Interviewer: Which surface of the target does this nanobody cover?

Designer: It is modelled on a patch of strands, loops and short helical stretches of TsaE, a bacterial tRNA threonylcarbamoyladenosine biosynthesis protein. Every structure and effect here is predicted, and none is measured.

Interviewer: The target sequence is: MPSRRLLADETATRTAGGKLARLVKPPLFVALKGELGAGKTTFAGGFAAGLGHKGAVASPTFAMVNEYRKLTPRVVHMDLYRAGPLDLPGLALEEYFEDAGAVCLVEWPENAGDLLPKDRLEVTLHHAKEGRTLAWHGTGARSKALAAKWRP

The starting nanobody is: EVQLVESGGGVVQPGGSLRLSCAASGFTISSYRMYWYRQAAGIERELIASIFLDQPPEYVKSVKGRFTISRDNSENTMYLQMNSLRAEDTGLYYCATSAWSEDLPPGVLHWGQGTLVTVSS

A model of the two together, with the target as the first chain:
């Protein structure tokens, strides 16, 4: 049964990302699920800031991938909003997903088809009356251990 | 529970038209990627069209210009308008979705039962 928490505002969403960042060791794949505007990019920004990134984080909707190579571990932030099923072979997503030195944060992971790593942390954000609902669980041994430690 | 029910299949002459429907329940079709696949006898299922949010629909080359995917969000129903039908369009037509939830991981498609389209000369 997935863990759940109410995030009162944008700051809480950002803080949840930063708290996760303090727990991670590469490789890690985070599937960021949620409807448009549910706070996925805010979460990713908090994650990057938790690793020391100084600056705005925008979703890489058009470029599909932003790499934060100066962070330790390195962060790959992907947005597959525009990735259609016919485009997937040309994107070579496996190169990013198999990078043992990186943490991947992927928005719109449902558009990656069956290319997603089997061991992934699934993080879901939904709009709520006041704020956001956050739910999370792991699908494999490493992600389940992380999910159990994370206190957003 | 996610359910998809296709209808509108039938027998049609080459050059004819059919409109397929996919009635969805258990999720909101406007929030997830929706697909049409088809399967001819002895061949693996092939994707033919998809629609996702406000993006332009996508089509495989063999149907582009002849088939139109659309949806009616108020009826939670997706359509495939098939024009200029050819013998090679014969097959079972399936709708599918990558809808997700806590119990439904991304990367897993949910399928309808299929509706048969026969284009006979």
């Amino acid at each position: 049964m997935p863990s759940r928490r109410l995030l009162a505002d944008e700051t809480a969403t950002r803080t949840a990302g930063g708290k996760l960042a303090r727990l991670v060791k590469p490789p890690l794949f985070v599937a960021l699920k949620g409807e448009l505007g549910a706070g996925k990019t805010t979460f990713a920004g908090g994650f990057a800031a938790g690793l020391g990134h100084k600056g705005a984080v925008a979703s890489p909707t058009f470029a599909m991938v932003n790499e934060y190579r100066k962070l330790t571990p390195r962060v790959v932030h992907m947005d597959l909003y525009r990735a259609g099923p016919l485009d997937l072979p040309g994107l070579a997503l496996e190169e990013y997903f198999e990078d043992a030195g990186a943490v991947c944060l992927v928005e719109w992971p449902e558009n990656a088809g069956d290319l997603l790593p089997k061991d992934r942390l699934e993080v879901t954000l939904h709009h709520a009356k006041e704020g956001r609902t956050l739910a999370w669980h792991g699908t494999g041994a490493r992600s389940k251990a992380l999910a159990a430690k994370w206190r957003p | 529970e996610v359910q998809l029910v296709e209808s509108g299949g039938g027998v049609v002459q080459p050059g004819g038209s059919l409109r397929l429907s996919c009635a969805a329940s258990g999720f909101t079709i406007s929030s997830y990627r929706m697909y049409w696949y088809r399967q001819a006898a002895g061949i693996e299922r092939e994707l033919i069209a998809s629609i996702f949010l406000d993006q332009p629909p996508e089509y495989v080359k063999s149907v582009k210009g002849r088939f139109t995917i659309s949806r009616d969000n108020s009826e939670n129903t997706m359509y495939l308008q098939m024009n200029s039908l050819r013998a090679e369009d014969t097959g079972l037509y399936y709708c599918a979705t990558s809808a997700w939830s806590e119990d439904l991981p991304p990367g897993v498609l949910h399928w309808g039962q299929g509706t048969l389209v026969t284009v006979s000369s």

Numbering is sequential along each chain, with no antibody scheme. What does the binder replacement P106->L do in CDR3?

Designer: The proline's contacts are unknown, since the start has no reliable pose. Predicted binding becomes far stronger, and this candidate becomes the reference, the design to build on and compare against. Leucine packs against target K33, P109, E110, L116 and E122, and its backbone hydrogen-bonds to target R120. It probably fills a nonpolar hollow while relieving proline's backbone constraint.

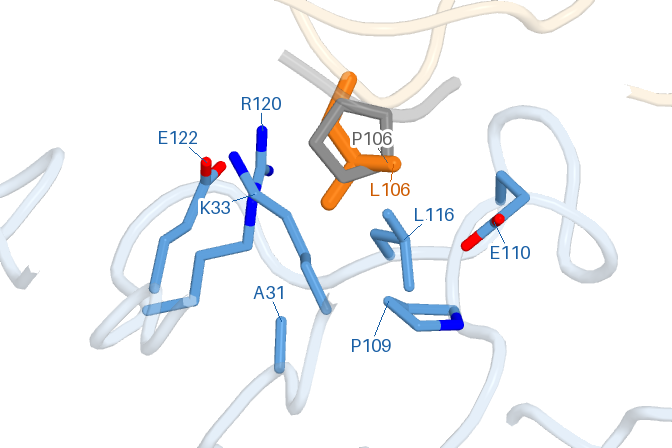
P106->L, with the old side chain gray, the new one orange, and target residues including K33, L116 and R120 blue. In every panel, a dashed line is a polar contact in that particular model; the discussion ignores those that don't recur across predictions.

Interviewer: What about E102->W, also in CDR3?

Designer: The glutamate forms a salt bridge with target R4. The candidate greatly underperforms in silico and has no dependable pose, plausibly because bulky, neutral tryptophan cannot keep that charge pairing.

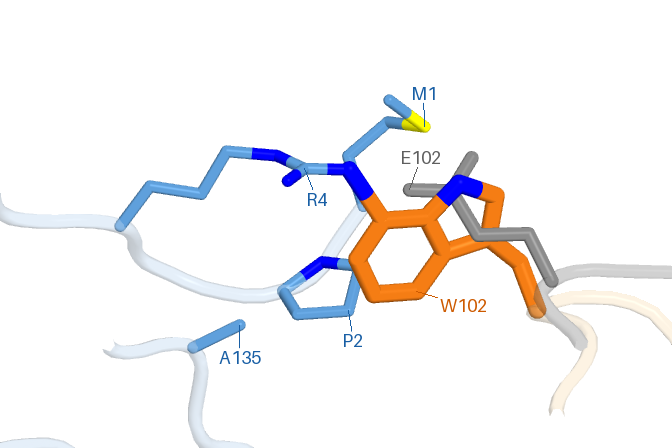
E102->W beside target P2, R4 and A135.

Interviewer: And L53->G in CDR2?

Designer: The leucine rests against target Y81 and W108. Predicted affinity is essentially unchanged, so the reference stays. Glycine only grazes Y81. Binder R33 trades its hydrogen bond to target N111 for one to the target A83 backbone, and binder S98 settles against target E110, which may compensate.

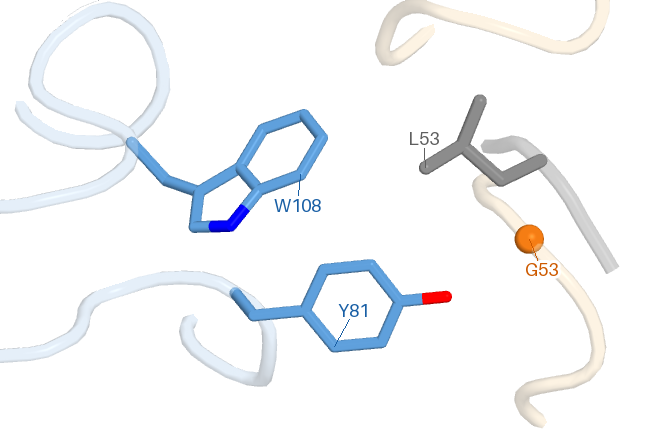
L53->G beside target Y81 and W108.

Interviewer: How does L53->I compare?

Designer: It replaces the same leucine on the same two rings, and the predicted effect is neutral, so leucine stays. Isoleucine keeps only target W108, while binder D54 gains a hydrogen bond to target Y81. This position seems tolerant.

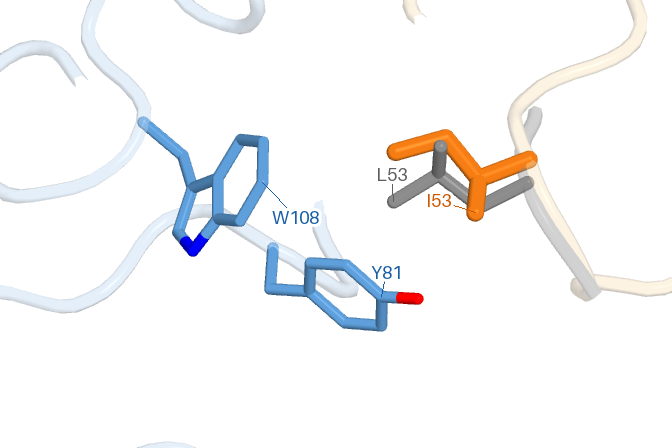
L53->I with target Y81 and W108.

Interviewer: What happens with W100->R in CDR3?

Designer: The tryptophan contacts target K33, G34, E110, T124 and H126, and hydrogen-bonds to E110. Predicted binding is far weaker. No convincing pose emerges, suggesting that flexible, charged arginine cannot stand in for the broad ring.

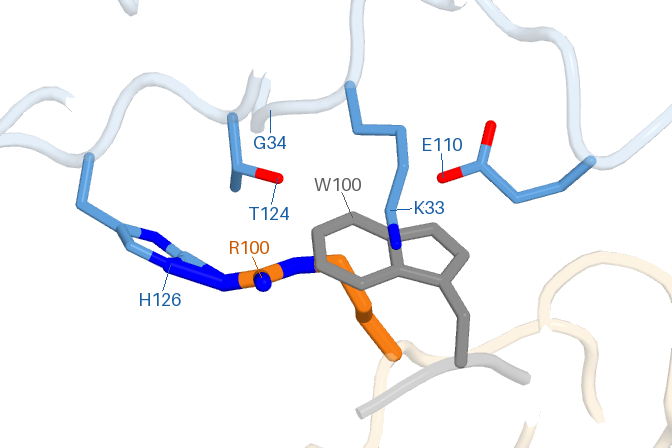
W100->R among target K33, G34, E110, T124 and H126.

Interviewer: And Y59->N together with L106->I?

Designer: Binder Y59, in CDR2, brushes target L86, while L106 occupies its hollow. The pair underperforms in silico. Asparagine still brushes L86. Isoleucine loses target E110 but adds a backbone hydrogen bond to target E122, and binder E102 gains contact with target A135. Isoleucine's branching may fit less well, but neither replacement is tested alone.

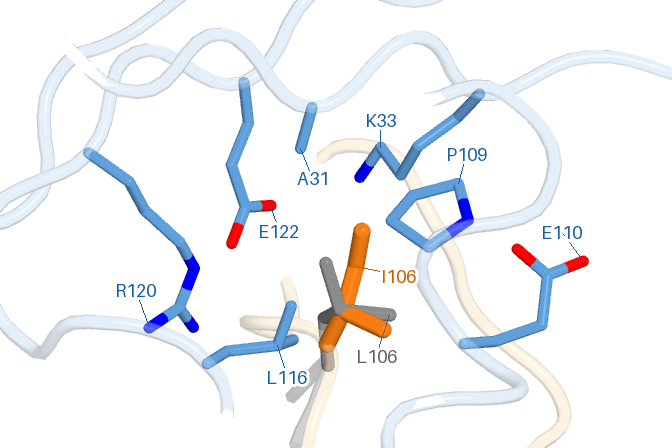
L106->I among target K33, E110, L116 and E122.

Interviewer: What about L106->D?

Designer: The leucine lies against target P109, L116 and their neighbours. Predicted affinity is much lower, with no trustworthy pose. Burying a carboxylate there, near target E122, is probably costly.

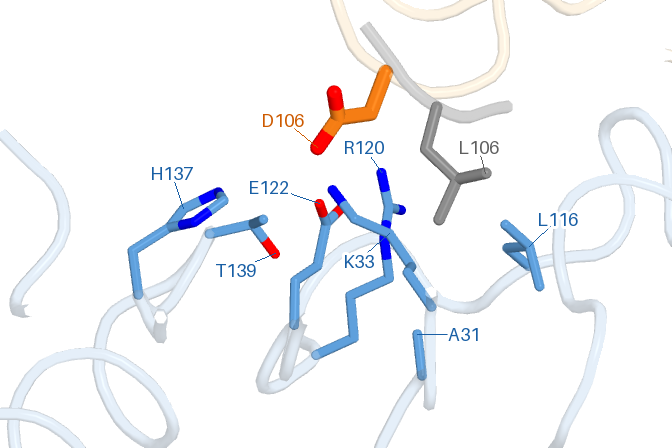
L106->D laid onto the reference pose, near target K33, L116 and E122.

Interviewer: How does S50->V fare in CDR2?

Designer: The serine sits against target P85. The predicted effect is strongly negative, and the pose becomes uncertain. This spot may not accommodate a larger, branched, nonpolar side chain.

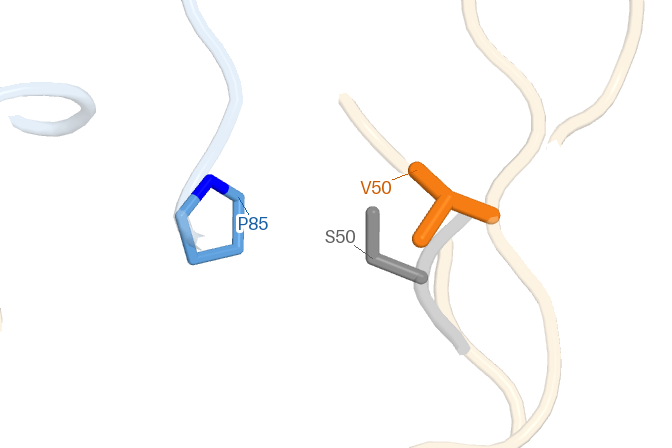
S50->V beside target P85.

Interviewer: What about S30->G with S98->Y?

Designer: Binder S30, in CDR1, has no consistent target contact, and S98, in CDR3, skims target E110. This candidate outperforms the reference in silico, so both replacements carry forward. Glycine makes no steady contact either, tyrosine lies on target G113, and binder R33 gains a hydrogen bond to the target A83 backbone. A ring can cover the backbone that a glycine leaves exposed, though either replacement could be responsible.

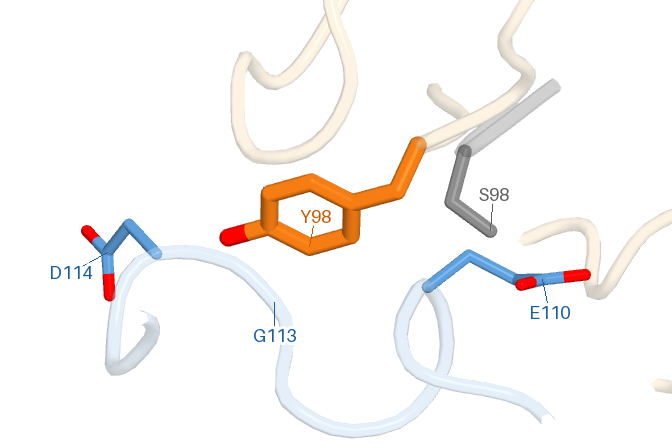
S98->Y near target E110, G113 and D114.

Interviewer: And Y32->F in CDR1?

Designer: The tyrosine only just reaches target E110. Predicted affinity is higher, making this the new reference. Phenylalanine lacks the hydroxyl but touches E110 just as lightly, so its contacts do not explain the gain.

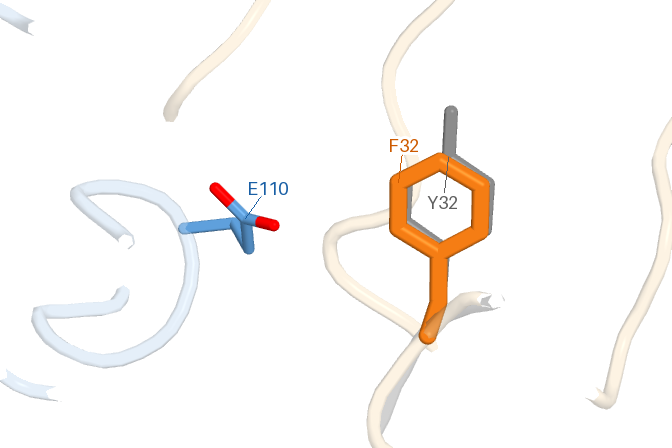
Y32->F beside target E110.

Interviewer: What do R33->I and L53->Y do together?

Designer: Binder R33, in CDR1, leans on target P85 and hydrogen-bonds to target N111, while binder L53 contacts target Y81. Predicted binding is much weaker, without a reliable pose. Isoleucine cannot make arginine's hydrogen bond, but tyrosine's bulk could also matter.

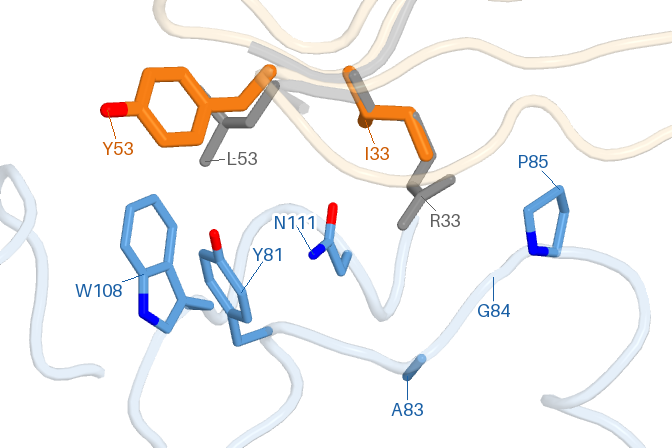
R33->I and L53->Y laid onto the reference pose, near target Y81, P85, W108 and N111.

Interviewer: How about Y98->R?

Designer: In the current reference, the tyrosine covers target E110, G113 and D114. The predicted effect is negative. Arginine keeps G113 and forms a salt bridge with D114, and binder L53 regains target W108. An exposed charge pair is apparently worth less here than the ring's packing.

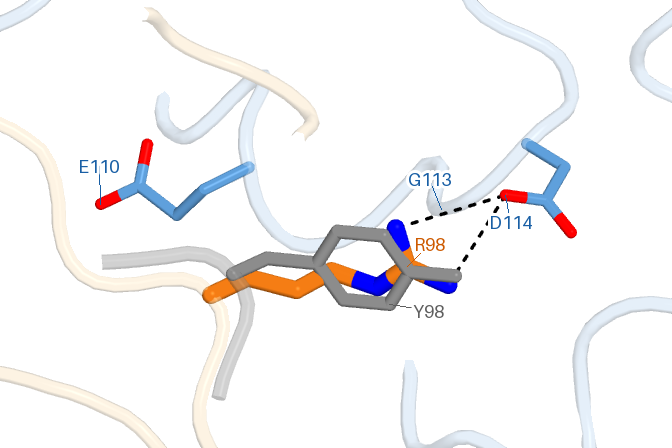
Y98->R near target E110, G113 and D114.

Interviewer: And S50->I?

Designer: The serine still sits against target P85. This candidate underperforms by a wide margin in silico. Isoleucine touches P85 too, but binder R33 loses that contact and binder E58 loses target G84. R33 gains a hydrogen bond to the target Y81 backbone, and binder L53 picks up target W108. As with valine, extra bulk may disturb the fit.

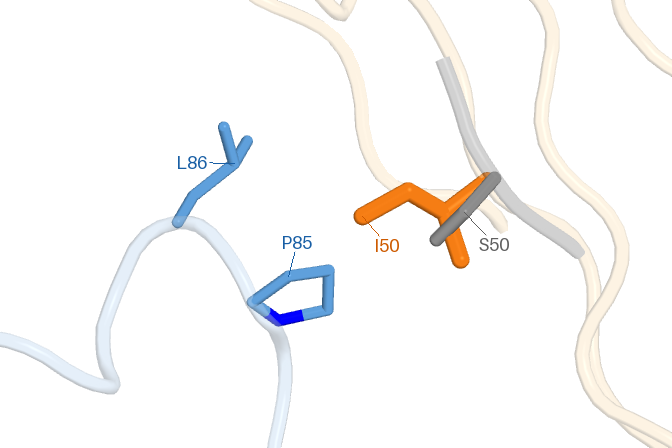
S50->I beside target P85 and L86.

Interviewer: What happens with R33->L plus L106->F?

Designer: The arginine engages target P85 and N111, and the leucine fills the hollow by target L116. Predicted affinity is far lower, and no clear pose remains. A lost hydrogen bond, an overfilled hollow or both could account for it.

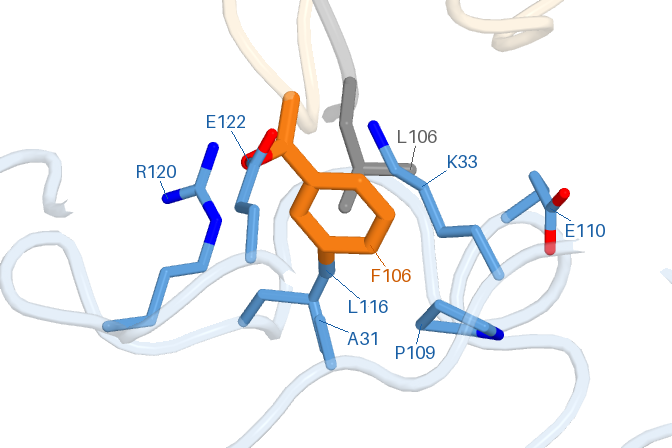
L106->F among target K33, P109, L116 and E122.

Interviewer: And Y35->R with Y98->T?

Designer: Binder Y35, in CDR1, packs against target P85, and binder Y98 spans target E110, G113 and D114. The predicted effect is strongly negative, leaving the pose unresolved. Losing two rings probably removes useful packing, though their shares cannot be separated.

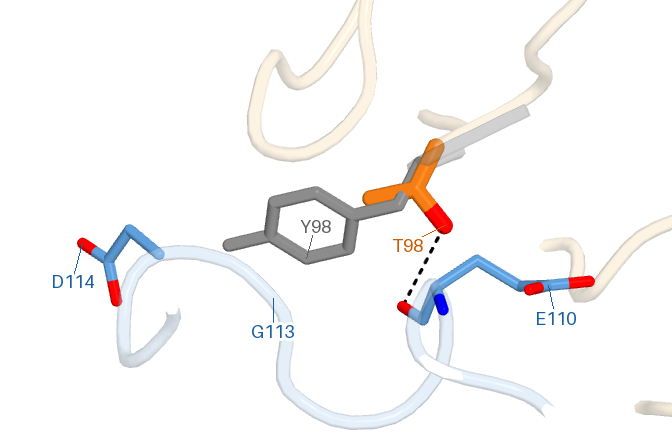
Y98->T near target E110, G113 and D114.

Interviewer: Which design comes out best overall?

Designer: The one carrying S30->G, Y32->F, S98->Y and P106->L, whose predicted binding is far stronger than the start's. Its sequence is: EVQLVESGGGVVQPGGSLRLSCAASGFTIGSFRMYWYRQAAGIERELIASIFLDQPPEYVKSVKGRFTISRDNSENTMYLQMNSLRAEDTGLYYCATYAWSEDLPLGVLHWGQGTLVTVSS

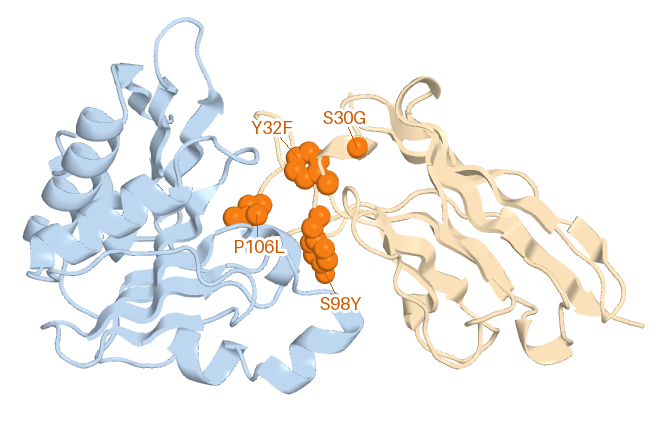
The final complex, with the target pale blue, the binder pale orange and side chains that differ from the start as orange spheres.

Interviewer: What does this target want from a binder?

Designer: In CDR3, the predictions favor leucine at 106 in the hollow by target P109 and L116, tryptophan at 100 against target K33 and H126, and glutamate at 102 opposite target R4. They prefer tyrosine to arginine at 98, over target G113.

Around target P85, they favor a small serine at binder position 50, along with arginine at 33 and tyrosine at 35, although evidence for those two comes only from paired replacements. Phenylalanine is preferred at 32 for unclear reasons, and 53 tolerates glycine or isoleucine. The predictions argue against branched bulk at 50, losing the salt bridge at 102, and putting charged side chains in place of the packing residues at 98, 100 and 106.